Student: A lone tryptophan sits near the C terminus of our target, the hemolysin expression-modulating protein Hha from Escherichia coli O157:H7. What does an antibody Fv need to recognize the surface around it?

Here is Hha: MSEKPLTKTDYLMRLRRCQTIDTLERVIEKNKYELSDNELAVFYSAADHRLAELTMNKLYDKIPSSVWKFIR

And the starting Fv: VH: QVQLVQSGAEVKKPGASVKVSCKASGYNSDVLIIHWVRQAPGQGLEWVGWISFDFGATFYAQKFRGRVTMTRDTSISTAYMELSRLRSDDTAVYYCARGLSFLGIWPGRFSPWGRGTLVTVSS VL: QAVLTQPPSVSGAPGQRVTISCTGSSSNIGDRNRVHWYQQLPGTAPKLLIYEDNRRASGVPDRFSGSKSGTSASLAITGLQAEDEADYYCQSYDISLLASVFGGGTQLTVL

Computed backbone of the complex, before any changes:
Amino acid sequence: MSEKPLTKTDYLMRLRRCQTIDTLERVIEKNKYELSDNELAVFYSAADHRLAELTMNKLYDKIPSSVWKFIR
Amino acid sequence: QVQLVQSGAEVKKPGASVKVSCKASGYNSDVLIIHWVRQAPGQGLEWVGWISFDFGATFYAQKFRGRVTMTRDTSISTAYMELSRLRSDDTAVYYCARGLSFLGIWPGRFSPWGRGTLVTVSS
Amino acid sequence: QAVLTQPPSVSGAPGQRVTISCTGSSSNIGDRNRVHWYQQLPGTAPKLLIYEDNRRASGVPDRFSGSKSGTSASLAITGLQAEDEADYYCQSYDISLLASVFGGGTQLTVL
């Protein structure tokens, strides 16, 4: 039975273990070279989501559009 | 393999609006992020903004806020960019491109690109 | 106009090495801001050439290379060929503007 590809939510749940932006960046740097372009698109969507959560200090199911302007 | 097919060239008068389409195929349907980039004749590349397919979020460069609207129709895998109150300096080729992230910090490279849609604004 | 600064033009003879600079600031070319390079042949869309500072896109010959130091990045082309004649753009993300930003472009002429 084929392995099912990880979803954005799957990656996000893993990245939610990161409690600082610095930790998030280190985890991303470690893992990005092991992923195909298609996997990277999903992974980076989760990474952007987690960056928004850490920036705003709040968990979101869906990032409000207004939040993206605060991401540094 | 992701492919982006854009709508054909447009000729508009000042004050009008234009809506350019970008149909995507060959992508993972869970995540698709489309960036719009324009290039005036003989000029460089200028980022316009992005739209995400999964939740419809948009973000526009400040220069275009108030005049640009990006939408998508997930049922036909198509993104749209509408630019209103056109001026002659809006004449440009408008490209769509797939991004891997909204922010570019986690390699915000653009690949692939559509072929571009020439929009000519003249009286 | 362009947030990232590139020389407007560079030239070289076949077989030579050329470099194209891309100068920014800490808000757009820094430790966390990856730089990407695009080749644009006349009349065509840009094509990804180098990503994440120094990685070649699929199908790009190894005579193309990228580097980043401080707030500047560089594209190097060795063994210059006539087909390399194109416009080259650097691109990054600017954390102050919250926007993807491009260099003004460099026209490469092969003499």

Tutor: Every structure and outcome here is computed, with nothing measured in an assay. Binder residues carry HC or LC, for heavy or light chain, and numbering is sequential along each chain. The starting Fv has no reliable modelled placement on Hha.

Student: What does HC Trp106Ser, in CDR-H3, do in the first round?

Tutor: It is predicted to be highly advantageous and is carried forward. The Fv now takes a defined position, with the serine just grazing Hha's Tyr44. Since serine contributes so little directly, the likely explanation is that the bulky indole is hard to accommodate in this version of the loop.

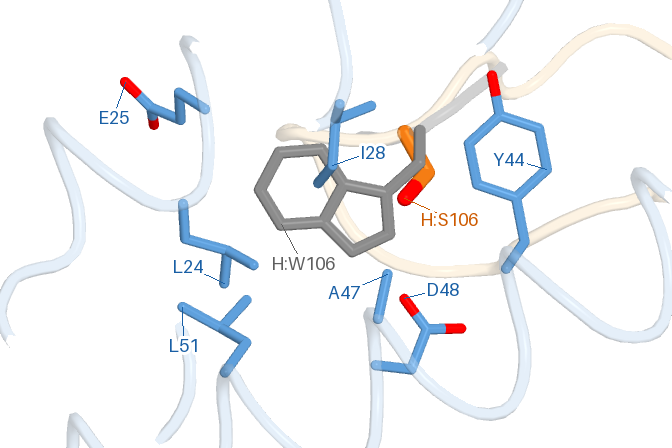
HC Trp106Ser, with the old side chain gray, the new one orange, and Hha residues including Ile28, Tyr44 and Leu51 blue. Dashes in these pictures mark polar contacts in a single prediction; some don't hold up in repeat predictions, and the text doesn't count them.

Student: And HC Phe55Tyr, in CDR-H2?

Tutor: That is predicted to be tolerated, about level with the best design so far, so it is not kept. Phenylalanine lies against Hha's Asp48, His49, Ile63 and Trp68, the lone tryptophan. Tyrosine retains only Trp68, and the Fv shifts. New contacts from HC Tyr27 to Hha's Pro5, Leu6 and Asn38 may offset the loss.

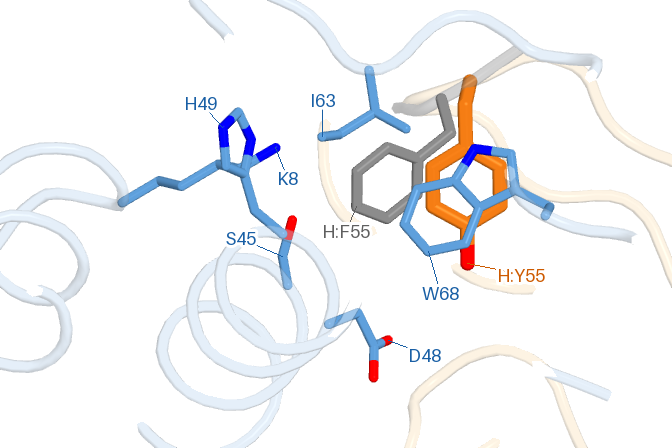
HC Phe55Tyr with Hha's Asp48, His49, Ile63 and Trp68.

Student: What about its neighbor, with HC Gly56Asp?

Tutor: The prediction is neutral, and glycine stays. Neither residue holds a lasting contact with Hha, so the added carboxylate has no evident partner. Some CDR-H3 packing disappears without apparent cost.

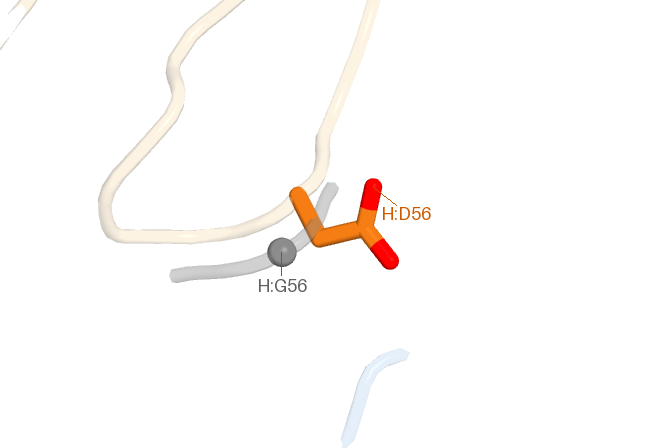
HC Gly56Asp, with no Hha residue near enough to draw.

Student: How does HC Ile105Phe fare in CDR-H3?

Tutor: It is predicted to be tolerated, without gain, and is set aside. Isoleucine reaches Hha's Leu24, Glu25, Ile28 and Leu51, whereas the ring meets only Glu25. HC Leu103 picks up Hha's Ile28, Tyr44 and Ala47 while leaving Trp68, so the loop seems to redistribute its packing.

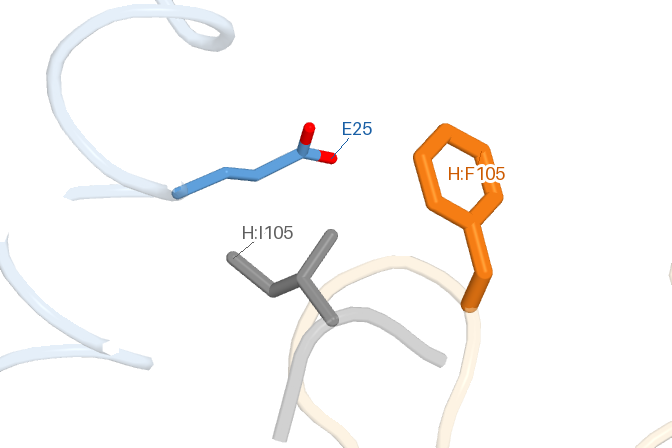
HC Ile105Phe beside Hha's Glu25, with the old binder laid onto the new pose.

Student: Suppose CDR-L1 takes LC Arg32Lys?

Tutor: Predicted binding is essentially unchanged, and arginine remains. Both side chains rest against Hha's Glu25 and form a salt bridge with it, suggesting that either positive group can serve.

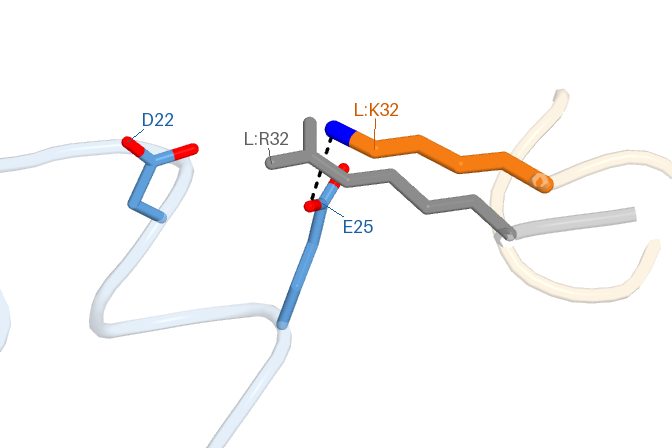
LC Arg32Lys near Hha's Asp22 and Glu25.

Student: What happens with HC Phe55Thr?

Tutor: This edit is predicted to be damaging and is dropped. Threonine still touches Hha's Trp68 but gives up Asp48, His49 and Ile63. Tyrosine loses those too without penalty, so the lost contacts alone cannot explain it. Perhaps a small, polar side chain covers this surface less well than a large one.

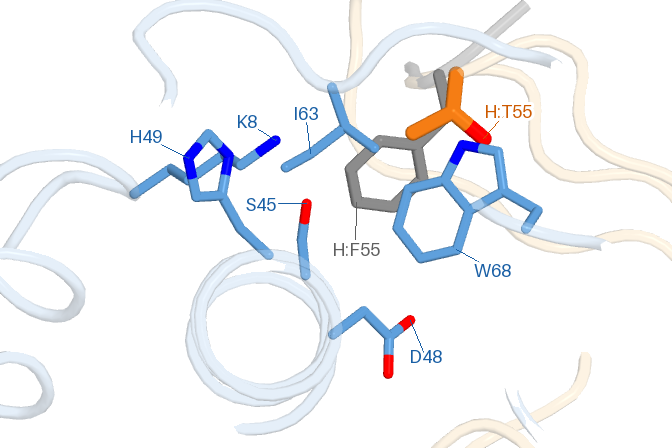
HC Phe55Thr with Hha's Asp48, His49, Ile63 and Trp68.

Student: And HC Phe55Met together with LC Arg32Lys?

Tutor: The pair is predicted to be tolerated, leaving the best design so far in place. Methionine preserves packing against Hha's His49, Ile63 and Trp68, though not Asp48, which fits a preference for large, mostly nonpolar side chains. The lysine has no stable contact this time, so the bridge to Hha's Glu25 looks dispensable here.

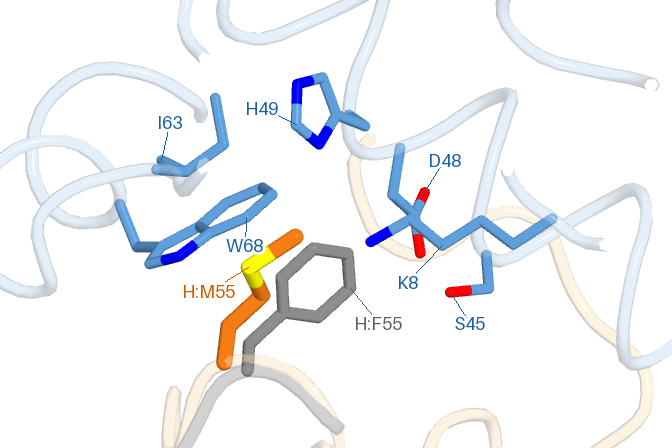
HC Phe55Met with Hha's His49, Ile63 and Trp68.

Student: The next round combines HC Ser29Phe in CDR-H1 with HC Leu103His in CDR-H3. What follows?

Tutor: Together they are predicted to be damaging, and neither is kept. Serine brushes Hha's Val42, while phenylalanine finds no steady partner. Histidine retains leucine's contacts with Hha's Trp68 and Ile71 but loses Asp48. An unpartnered ring could be costly, as could a polar imidazole against nonpolar residues, but the effects cannot be separated.

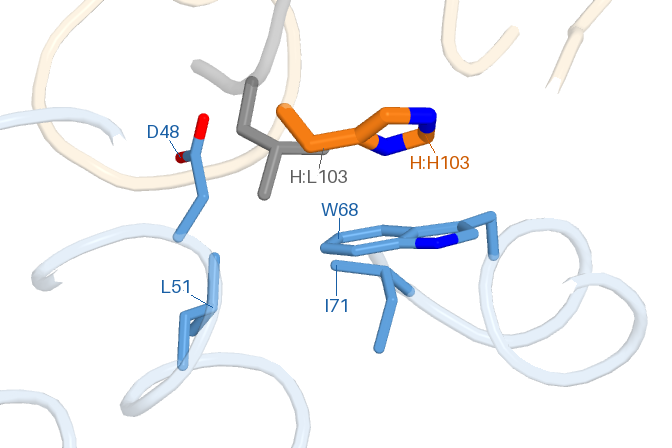
HC Leu103His among Hha's Asp48, Leu51, Trp68 and Ile71.

Student: What of HC Phe102Ile with HC Ser106Trp, both in CDR-H3?

Tutor: The combination is predicted to be advantageous and becomes the best design so far. Isoleucine keeps phenylalanine's contact with Hha's Trp68 and adds packing and a backbone hydrogen bond to Asp48. Where serine only skimmed Hha's Tyr44, tryptophan spreads over Leu24, Ile28, Tyr44 and Leu51, a hydrophobic patch suited to a broad ring.

This design differs from the start only by HC Phe102Ile. Isoleucine therefore appears to let the loop seat a tryptophan that is a liability alongside phenylalanine.

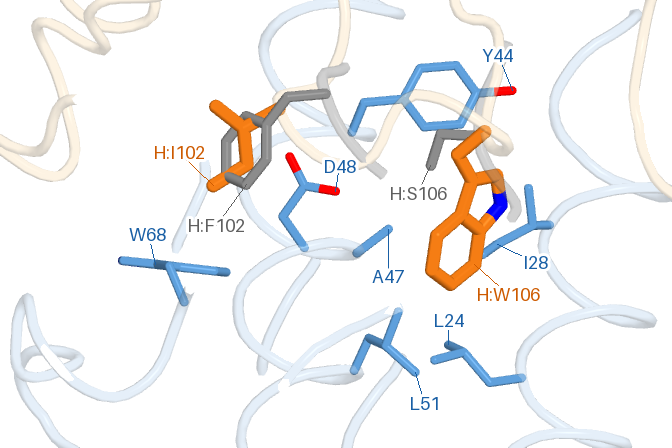
HC Phe102Ile and HC Ser106Trp with Hha's Leu24, Ile28, Tyr44, Asp48, Leu51 and Trp68.

Student: How does HC Trp106Met compare?

Tutor: It comes out as tolerated in the prediction, with no advantage, so tryptophan stays. Methionine holds Hha's Ile28 and Leu51 but lets go of Leu24 and Tyr44. HC Leu100 now meets that tyrosine, possibly compensating for the smaller side chain.

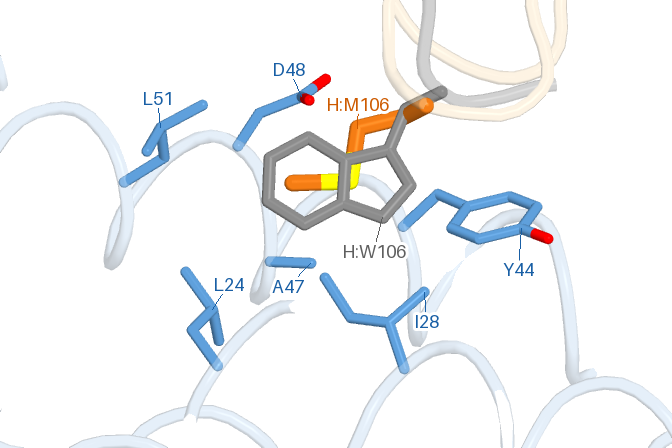
HC Trp106Met with Hha's Leu24, Ile28, Tyr44 and Leu51.

Student: And HC Asp54Ser in CDR-H2, plus HC Leu100Glu in CDR-H3?

Tutor: They are predicted to be severely damaging and are discarded. The Fv no longer has a dependable placement, so there are no new contacts to read. Beforehand, the aspartate forms a salt bridge with Hha's Lys8 and a hydrogen bond with Ser45, while the leucine rests on Hha's Ala41. Serine cannot supply the charge, and glutamate would bring an acid to a nonpolar spot near Hha's Asp37. Either edit, or both, could be responsible.

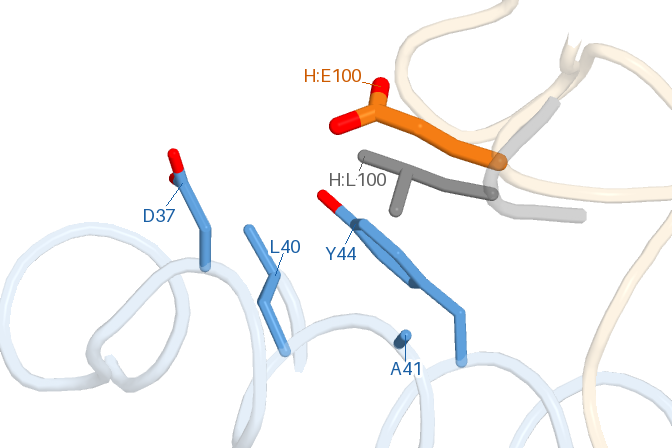
HC Leu100Glu with Hha's Asp37, Leu40, Ala41 and Tyr44.

Student: What does HC Gly56Asp do on the present background?

Tutor: Here it is predicted to be advantageous, and it is carried forward. Glycine lightly touches Hha's Ser65, and aspartate only just reaches Lys62. Elsewhere, HC Trp106 gains a hydrogen bond to Hha's Asp48. Attraction to the lysine or a subtly reseated interface might help, though neither is established. The same edit is neutral in the earlier round, so context evidently matters.

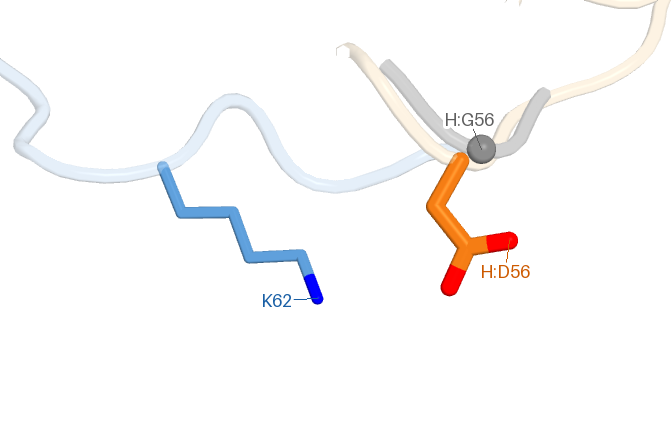
HC Gly56Asp near Hha's Lys62.

Student: What about HC Pro107Gly, in CDR-H3?

Tutor: An advantageous effect is predicted, giving a new best design so far. Proline presses against Hha's Tyr44, whereas glycine hardly reaches it, and HC Leu100 gains packing on that ring. Freeing the backbone from proline's constraint may let the loop settle better, although contacts alone do not show this.

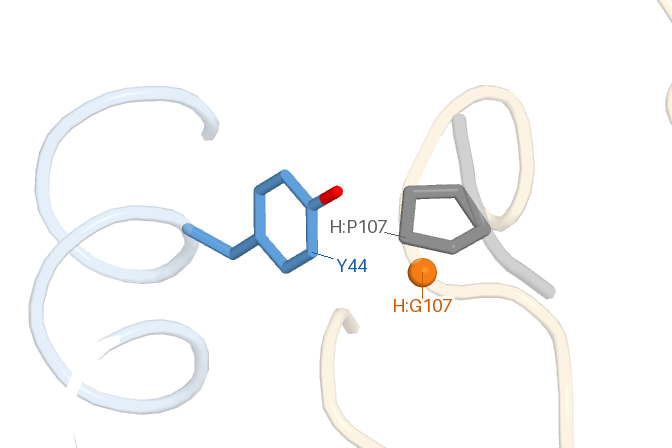
HC Pro107Gly beside Hha's Tyr44.

Student: And LC Arg55Lys, in CDR-L2?

Tutor: It is predicted to be tolerated but no better, so arginine is retained. Both residues lie against Hha's Tyr33, plausibly because each offers a long, positively charged side chain to the aromatic ring.

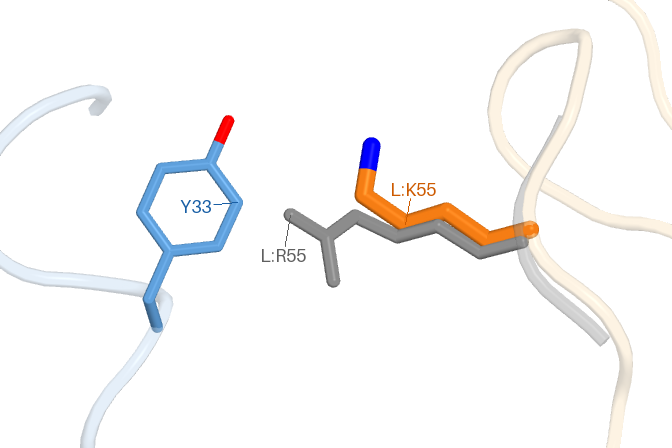
LC Arg55Lys beside Hha's Tyr33.

Student: Which design is best overall?

Tutor: The one carrying HC Gly56Asp, HC Phe102Ile and HC Pro107Gly, with HC Trp106 as in the start. It is predicted to bind far better than the starting Fv, with a confidently modelled interface.

Its sequence is: VH: QVQLVQSGAEVKKPGASVKVSCKASGYNSDVLIIHWVRQAPGQGLEWVGWISFDFDATFYAQKFRGRVTMTRDTSISTAYMELSRLRSDDTAVYYCARGLSILGIWGGRFSPWGRGTLVTVSS VL: QAVLTQPPSVSGAPGQRVTISCTGSSSNIGDRNRVHWYQQLPGTAPKLLIYEDNRRASGVPDRFSGSKSGTSASLAITGLQAEDEADYYCQSYDISLLASVFGGGTQLTVL

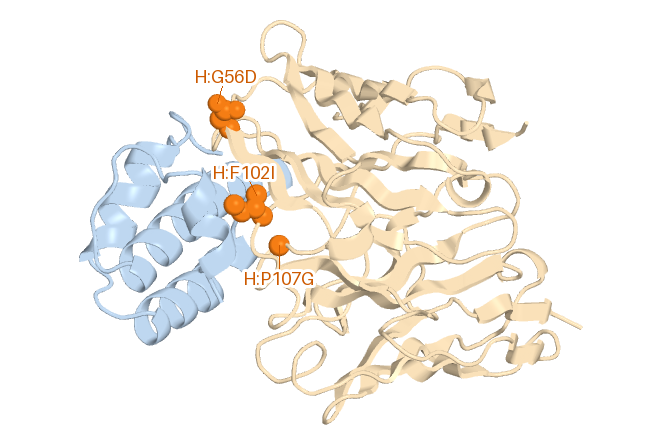
The whole final complex, with Hha pale blue, the binder pale orange and the side chains that differ from the start as orange spheres.

Student: So what does Hha want from a binder?

Tutor: The predictions favor nonpolar cover for two neighboring patches. Around Hha's Trp68, that means a large side chain like HC Phe55, with tyrosine or methionine tolerated, and the aliphatic HC Ile102 and HC Leu103. Over Hha's Leu24, Ile28, Tyr44 and Leu51, it means HC Trp106 or a methionine, with HC Leu100 covering Hha's Ala41 and Tyr44 and a flexible HC Gly107 alongside.

Polar partners complete the modelled site. Hha's Asp48 takes hydrogen bonds from HC Ser101, HC Trp106 and the backbone of HC Ile102. HC Asp54 and LC Glu52 pair with Hha's Lys8 and Lys32, while HC Arg109, LC Arg32 and LC Arg34 pair with Hha's Asp37, Glu25 and Glu29, respectively. HC Asp56 is favored once HC Ile102 and HC Trp106 are present.

The predictions argue against threonine at HC 55 and against HC Phe102 alongside HC Trp106. They also disfavor HC Ser29Phe with HC Leu103His and, strongly, HC Asp54Ser with HC Leu100Glu, each judged only as a pair.